Minibinder variants against bacterial aspartate 1-decarboxylase

The binder covers a patch of bacterial aspartate 1-decarboxylase made up of an acidic stretch of helix, nearby loops, and strands that carry a mix of hydrophobic and polar side chains. It is a helical minibinder of 65 residues. All structures and effects on binding described here come from computation, not from experiment.

Target sequence: MRLVERLKSKIHMARVTEARLDYIGSIAIDEELLDAVGIEPGEMVHVWVMDNGERFQTYVVPAPPGSGEIAVYGAAAHRAQKGHRLIIAATCWTDEWIEPRMVLVNEKNQIVQYLPFQAQAIPVELS

Starting binder sequence: DPKPEQMNALLAEARRRGLAPYFIQWLFKQGITTAEAREMSLEEQEAIFRRFEAWAAENGYTVRR

In silico complex, binder last:
Amino acid sequence: MRLVERLKSKIHMARVTEARLDYIGSIAIDEELLDAVGIEPGEMVHVWVMDNGERFQTYVVPAPPGSGEIAVYGAAAHRAQKGHRLIIAATCWTDEWIEPRMVLVNEKNQIVQYLPFQAQAIPVELS
Amino acid sequence: DPKPEQMNALLAEARRRGLAPYFIQWLFKQGITTAEAREMSLEEQEAIFRRFEAWAAENGYTVRR
Repeated sequence: MRLVERLKSKIHMARVTEARLDYIGSIAIDEELLDAVGIEPGEMVHVWVMDNGERFQTYVVPAPPGSGEIAVYGAAAHRAQKGHRLIIAATCWTDEWIEPRMVLVNEKNQIVQYLPFQAQAIPVELS
Repeated sequence: DPKPEQMNALLAEARRRGLAPYFIQWLFKQGITTAEAREMSLEEQEAIFRRFEAWAAENGYTVRR
């Protein structure tokens, strides 16, 4: 069996609603978003910060469903601020192809589009 | 009157069955946001969930961990 790390889940352009240094490191994410893309609490995620180019990894805790909350806690709060746009991605190790579940969200962190897997680079249409 | 706690319970049920991502995407395809679903009556929310369950069964979706 040969395992390959594959993209499993992505939340694109999520807005940071809170960044706190004085919390144990994690990222709190609206549980409806976690459910939509198939991320379970406690999973490690990659976070890319669009506004400053920072990258970090942390584990996920749920925020109230439907809240639109994206809160960055602990040392990661040095890398992201309220209002920053994030790409949040989860991977898995698998020997099978999986189609990643990917969503684009608006400035209130509500889903506006399901993104298809793309074999070539094209701009994401925002509308 | 609206029963927003019912929607959270249906999401939790879908999650226990490994169906949550399918349920949320299916609602999106129906043109129903979760916010809109929370504004529906208890009976309407239950009917929507039963429609989803029928759709999921028909499309062969099963529990995944």

In the starting model, binder helix 1 places L11 against target E32 and R15 against target E31 and D35. Helix 2 runs from the acidic helix, met by binder A20 and I24, to the strands, met by binder P21, Q25 and F28. From helix 3, T34 and R38 both reach target E32.

1. R15N makes the binder's predicted binding far worse than that of the starting design. Binder R15, in helix 1, lies against target E31 and forms salt bridges with both E31 and D35. Asparagine is neutral and much shorter, so it probably cannot replace either bridge, although the variant has no reliable modelled position in which to check this. The starting design remains the best so far.

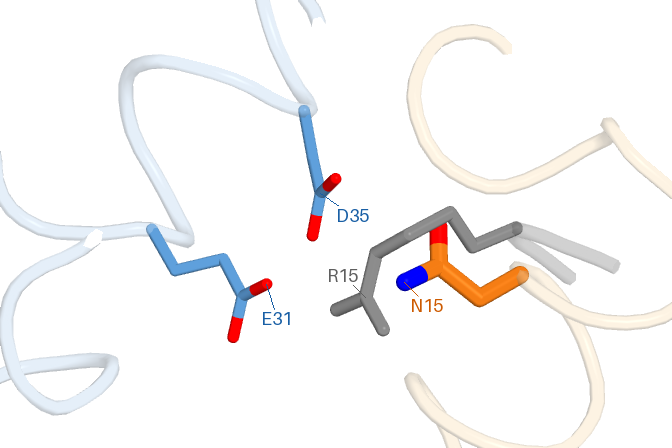
R15N overlaid on the earlier design's pose near target E31 and D35, with the old side chain in gray, the new one in orange and target residues in blue. In every panel, a dashed line is a polar contact in that particular model; the text follows the consensus of the predictions, so the two can differ.

2. Should A20R/Q25L be made, recognition of the target is expected to deteriorate. Both positions are in binder helix 2, where A20 rests on target D35 and Q25 on target Y114. Arginine adds considerable bulk and leucine removes a polar amide. The new contacts are uncertain, and the loss cannot be assigned to either mutation alone. Neither is kept.

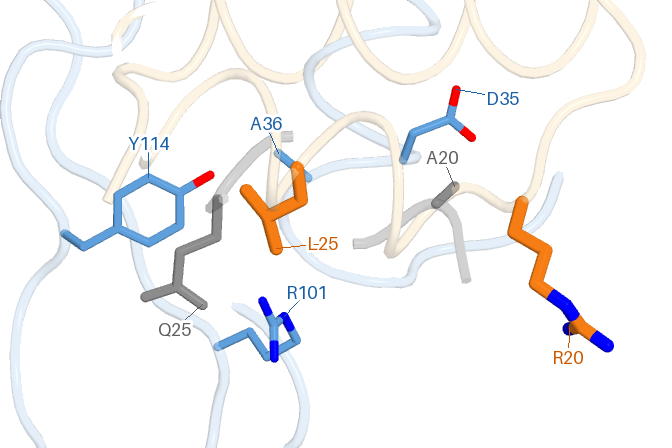
A20R/Q25L overlaid on the earlier design's pose, with target D35, A36, R101 and Y114.

3. For N8D/F28Y, the computed consequence is that binding worsens greatly. Binder N8, in helix 1, only grazes target P65, while F28, in helix 2, sits against target I111, V112 and Y114. A tyrosine hydroxyl may be costly to bury on that hydrophobic patch, and aspartate adds negative charge near an acidic surface. With no dependable model of the complex, either could be responsible, and the pair is dropped.

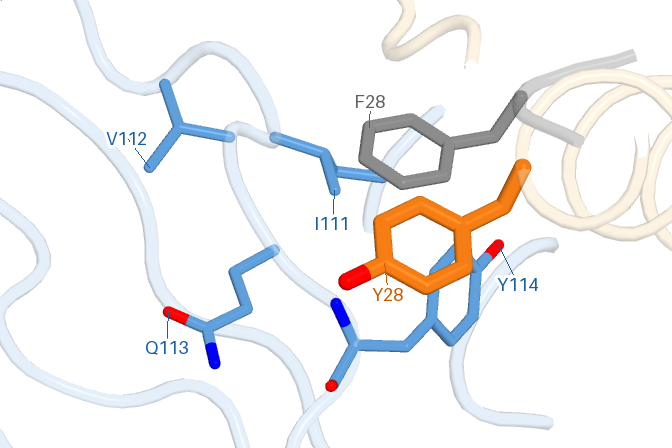
F28Y with target I111, V112, Q113 and Y114.

4. A20T makes the design bind worse in the prediction. The methyl group of binder A20 lies against target D35, where helix 2 meets the acidic helix. Threonine branches close to the backbone, so it may crowd this spot, and it is also less suited to a helix than alanine. Its placement is unresolved, and alanine stays.

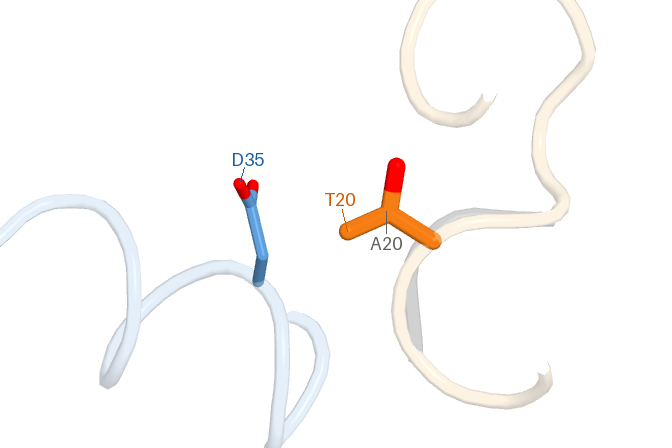
A20T beside target D35.

5. Should M7F/R17N be introduced, modelled recognition improves. Neither of these helix 1 positions has a steady target contact beforehand. Afterwards binder F7 just brushes target E32, N17 still has no lasting partner, and binder F28 gains a contact with target Q113. These small shifts do not clearly explain the gain or show which mutation supplies it. Both are carried forward in what is now the best design so far.

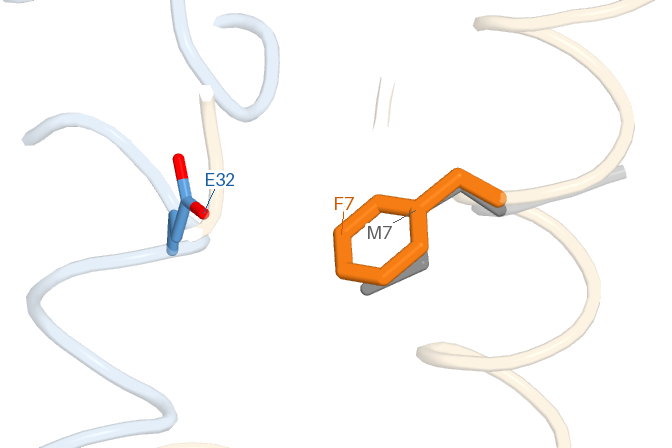
M7F beside target E32.

6. With Q25M/F28Q, predicted binding falls far below that of the best design so far. In that design, binder Q25 lies against target Y114 and makes a backbone hydrogen bond to it, while F28 covers target I111, V112, Q113 and Y114. Replacing the aromatic ring with a polar amide plausibly gives up much of this packing, but methionine may contribute too. The variant cannot be placed with confidence and is set aside.

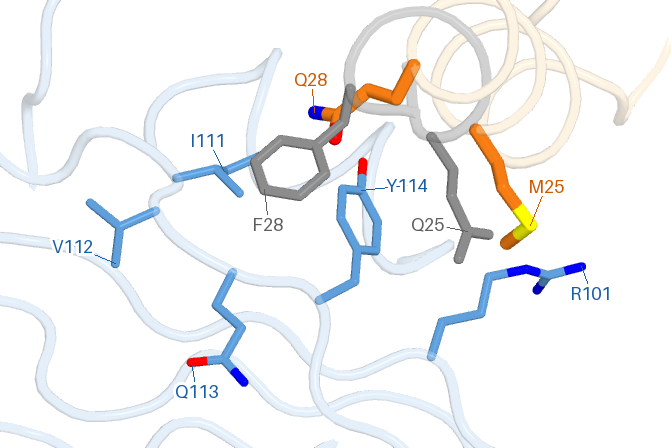
Q25M/F28Q with target R101, I111, V112, Q113 and Y114.

7. L11G makes computed binding much weaker. In the best design so far, binder L11 extends from helix 1 to rest on target D35. Glycine leaves no side chain to fill that space and also tends to loosen a helix. Either effect could account for the loss, though no trustworthy bound arrangement emerges to tell them apart. Leucine is retained.

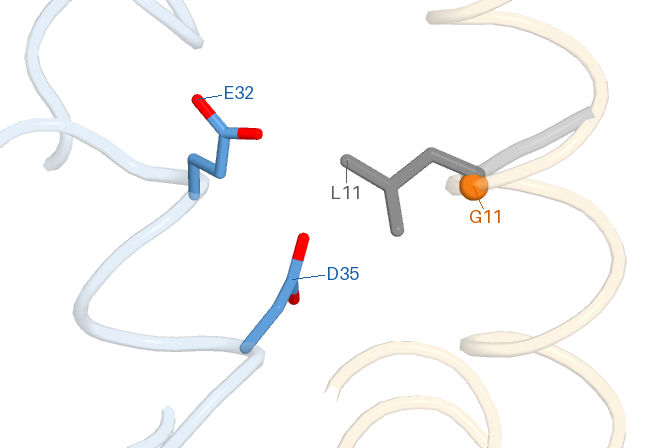
L11G overlaid on the earlier design's pose, with target E32 and D35.

8. If Q25Y is made, recognition is predicted to deteriorate sharply. Binder Q25 packs against target Y114, with the backbone hydrogen bond alongside. Two tyrosines can stack favorably, but only with enough room and a suitable angle, and the rigid ring may not fit where flexible glutamine does. The variant's own contacts are unclear, and Q25 stays.

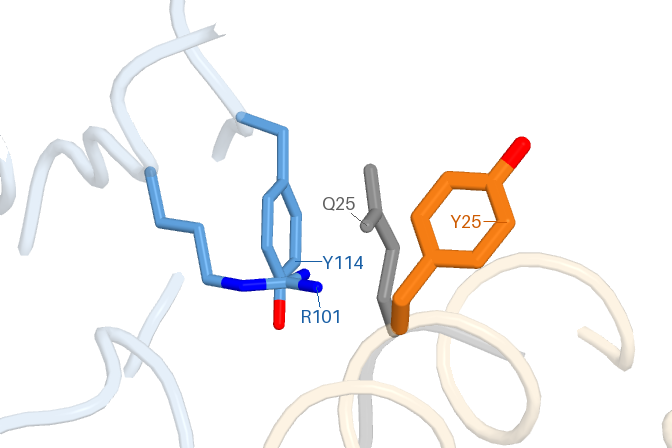
Q25Y overlaid on the earlier design's pose, with target R101 and Y114.

9. For R15K, the modelled result is that binding worsens. Lysine keeps the salt bridges to target E31 and D35, but it leans on D35 where arginine leans on E31. Elsewhere, binder L11 loses its contact with target D35, and binder I24 its contact with target E32. Positive charge alone therefore seems insufficient, and arginine's reach and broad guanidinium group may also hold the neighboring residues in place. Arginine is kept.

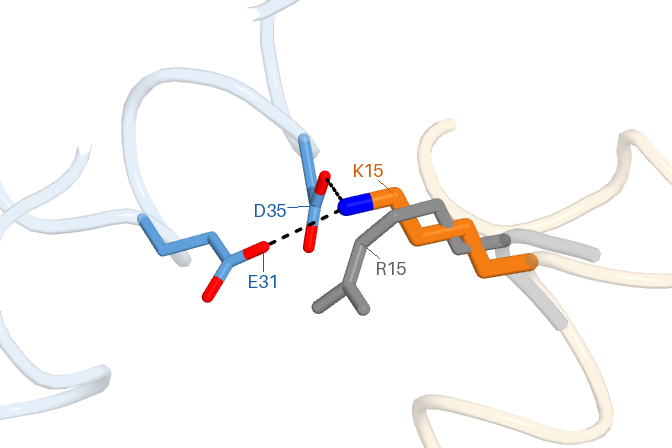
R15K with target E31 and D35.

10. A20I makes the design a far poorer predicted binder. It replaces the methyl group that binder helix 2 presents to target D35 with a bulky branched side chain, and no convincing complex results. Isoleucine is larger than the threonine of design 4, and the two results together suggest a shortage of room, whether the replacement is polar or hydrophobic. The mutation is not carried forward.

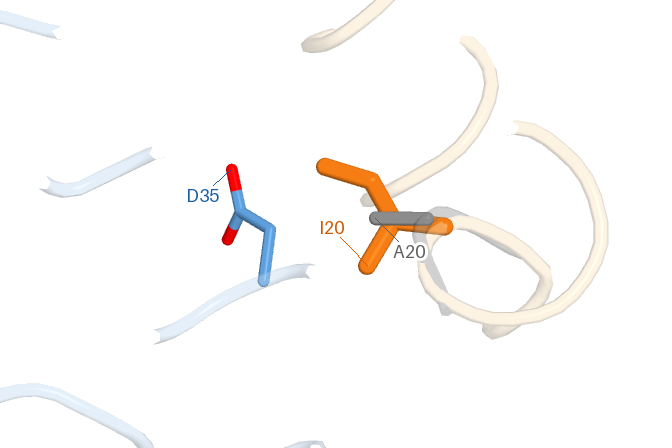
A20I beside target D35.

11. Should L11Q/A20S be made, computed recognition deteriorates greatly. Binder Q11 makes a hydrogen bond to target E32 in place of leucine's packing against target D35, while S20 touches D35 as alanine does. Further away, binder N8 loses contact with target P65, and binder F28 with target Q113. The new hydrogen bond apparently does not repay the lost packing, although the two mutations' shares cannot be separated. Both are discarded.

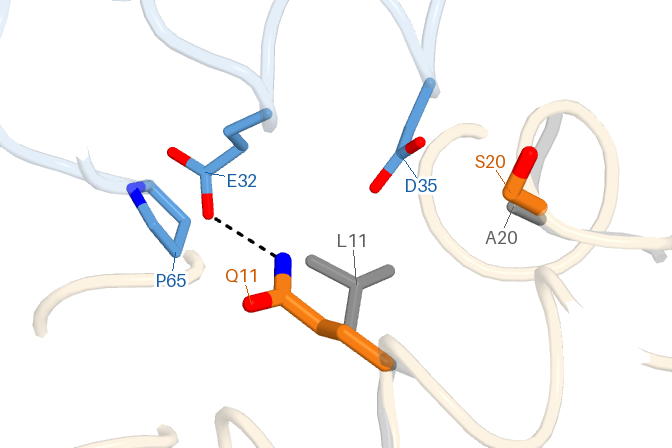
L11Q/A20S with target E32, D35 and P65.

12. In the case of N8D/R15H, binding is predicted to become far worse. Binder N8 rests on target P65 in the best design so far, and R15 bridges target E31 and D35. Histidine is shorter than arginine and mostly uncharged, so with aspartate it leaves helix 1 more negative opposite an acidic surface. That reading agrees with designs 1 and 9, but the bound geometry is uncertain and neither mutation is isolated. Neither is adopted.

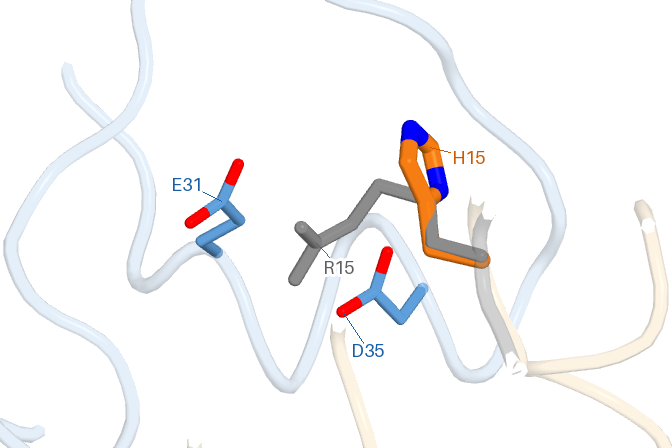
R15H overlaid on the earlier design's pose, with target E31 and D35.

13. I24W/Q25Y makes modelled binding much worse. Binder I24 fits against target E32, D35 and A36, and its neighbor Q25 against target Y114. Two large rings may overfill this part of helix 2, and the variant finds no well-defined position. Since Q25Y is already very damaging alone in design 8, the result says little about tryptophan itself. The best design so far is unchanged.

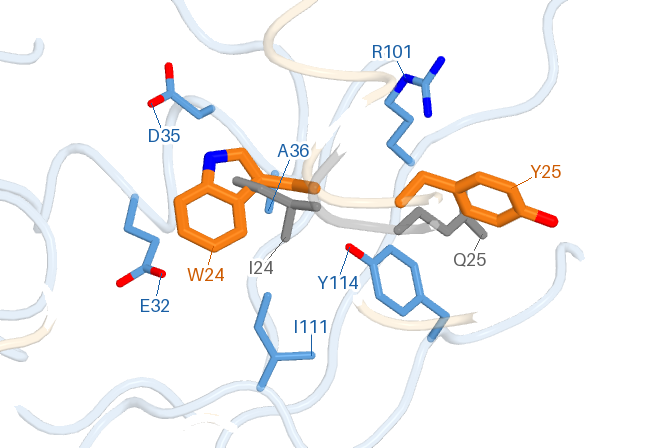
I24W/Q25Y overlaid on the earlier design's pose, with target E32, D35, A36, R101, I111 and Y114.

14. If E13I is made, recognition is expected to improve. Position 13 of binder helix 1 has no persistent contact with the target as either glutamate or isoleucine, so the contacts do not explain the result. Removing a negative charge might ease the approach to an acidic surface, but this is conjecture. E13I joins M7F/R17N in the best design so far.

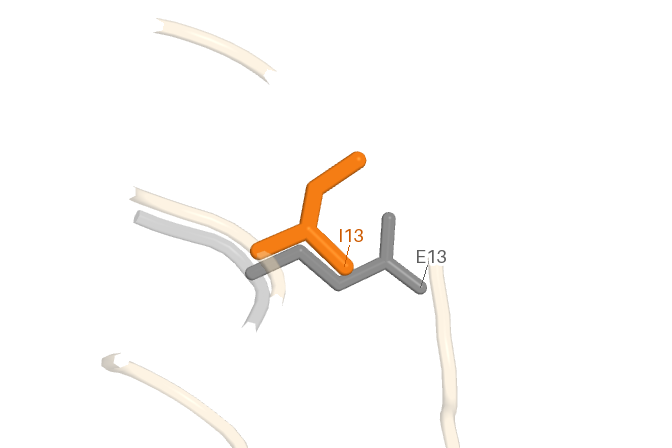
E13I, with no target residue close enough to be drawn.

15. For Y22R, the computed consequence is that binding improves greatly. Binder Y22, in helix 2, makes only glancing contact with target R101, and R22 puts a positive charge near that same arginine, which would ordinarily be unfavorable. Meanwhile binder I24 gains packing against target Y114, and F28 loses its contact with target V112. Helix 2 may settle differently, or a more positive binder may suit the acidic patch, but the contacts give no clear reason. Y22R is carried forward.

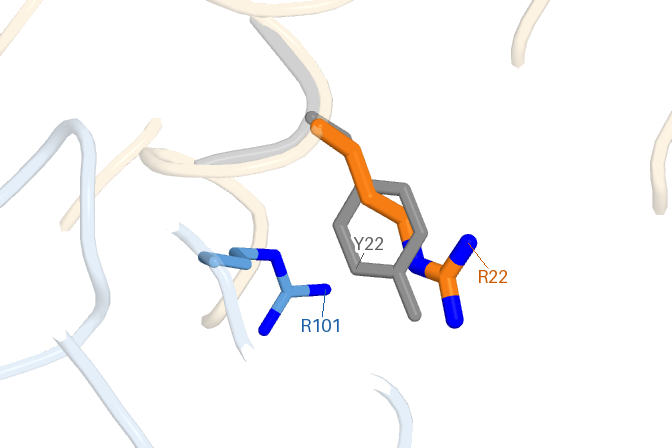
Y22R beside target R101.

16. A20R makes predicted binding far worse than in the best design so far. Binder A20 still lies against target D35, so arginine might seem to offer a salt bridge, yet the variant yields no reliable complex. As with threonine and isoleucine, the likely problem is size, which a complementary charge does not overcome. Unlike design 2, this one isolates the mutation. Alanine stays.

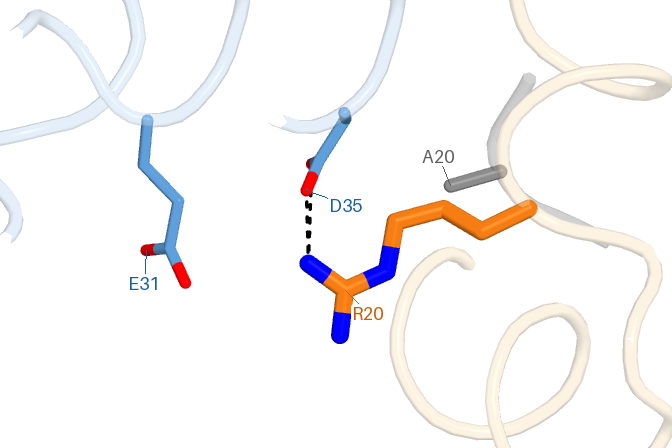
A20R with target E31 and D35.

17. Should L11D be introduced, modelled recognition deteriorates severely. Binder L11 now packs against both target E32 and D35. Aspartate would remove that nonpolar contact and put a carboxylate beside two others, so repulsion is a reasonable inference, although its actual position is undetermined. Together with the glycine and glutamine variants, this points to a need for nonpolar bulk here. Leucine is kept.

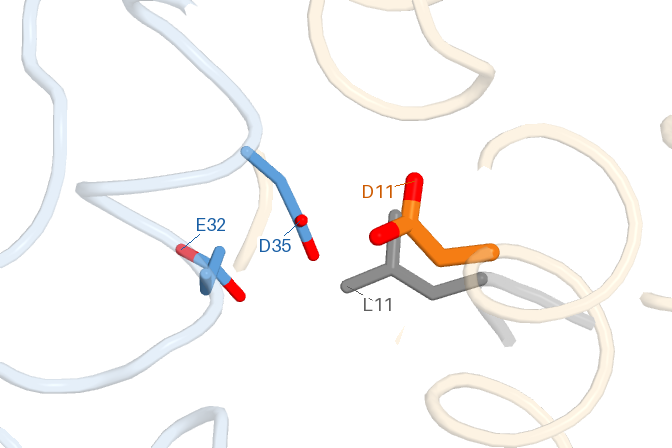
L11D overlaid on the earlier design's pose, with target E32 and D35.

18. With P21Q, the prediction is that binding worsens greatly. Binder P21, early in helix 2, rests against target R101, and glutamine keeps that contact while adding one with target A36. Binder F28 regains target V112, whereas L11 loses target D35. These changes do not readily explain so large a loss, though proline's rigid ring may help set the shape of the helix's first turn. The mutation is not kept.

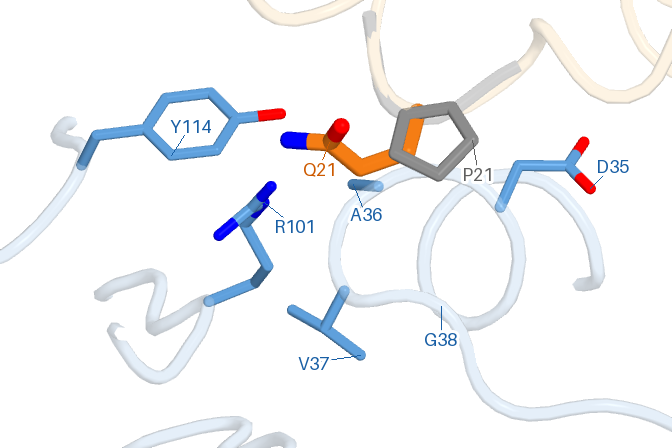
P21Q with target D35, A36, V37, G38, R101 and Y114.

The best design overall is design 15, which carries M7F/E13I/R17N/Y22R. It is predicted to bind far better than the starting design, and its interface is modelled with confidence.

Final binder sequence: DPKPEQFNALLAIARRNGLAPRFIQWLFKQGITTAEAREMSLEEQEAIFRRFEAWAAENGYTVRR

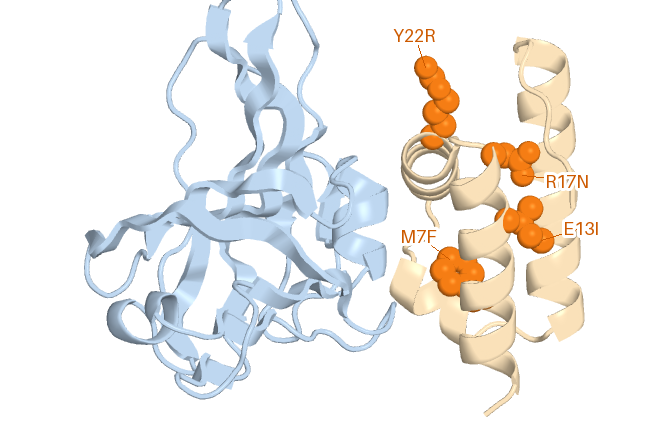
The whole final complex, with the target in pale blue, the binder in pale orange and the side chains that differ from the start as orange spheres.

Against the target's acidic helix, the predictions favor positive charge combined with close packing. Binder position 15 is best as arginine, bridging target E31 and D35, and even lysine falls short. Position 11 favors a nonpolar side chain, here leucine, against target E32 and D35, and position 20 favors a side chain as small as alanine against D35. Binder T34 and R38 add a hydrogen bond and a salt bridge to target E32, though neither is varied here.

Toward the strands, the favored binder keeps proline at 21 against target R101, and glutamine at 25, which in the final model hydrogen-bonds to R101 and lies against target Y114. Hydrophobic packing comes from binder I24, on target D35, A36 and Y114, and from binder F28, on target I111, Q113 and Y114. In a nearby loop, the backbone of target P65 accepts a hydrogen bond from binder N8. The case for keeping N8, I24 and F28 is less direct, because each is changed only alongside another mutation.

The predicted gains come from the edge of the interface and beyond, through binder R22, I13 and the F7/N17 pair, with the central residues left intact. The changes the predictions disfavor are extra bulk at binder position 20, glycine or an acid at 11, a shorter or neutral residue at 15, glutamine in place of proline at 21, and a large ring such as tyrosine at 25.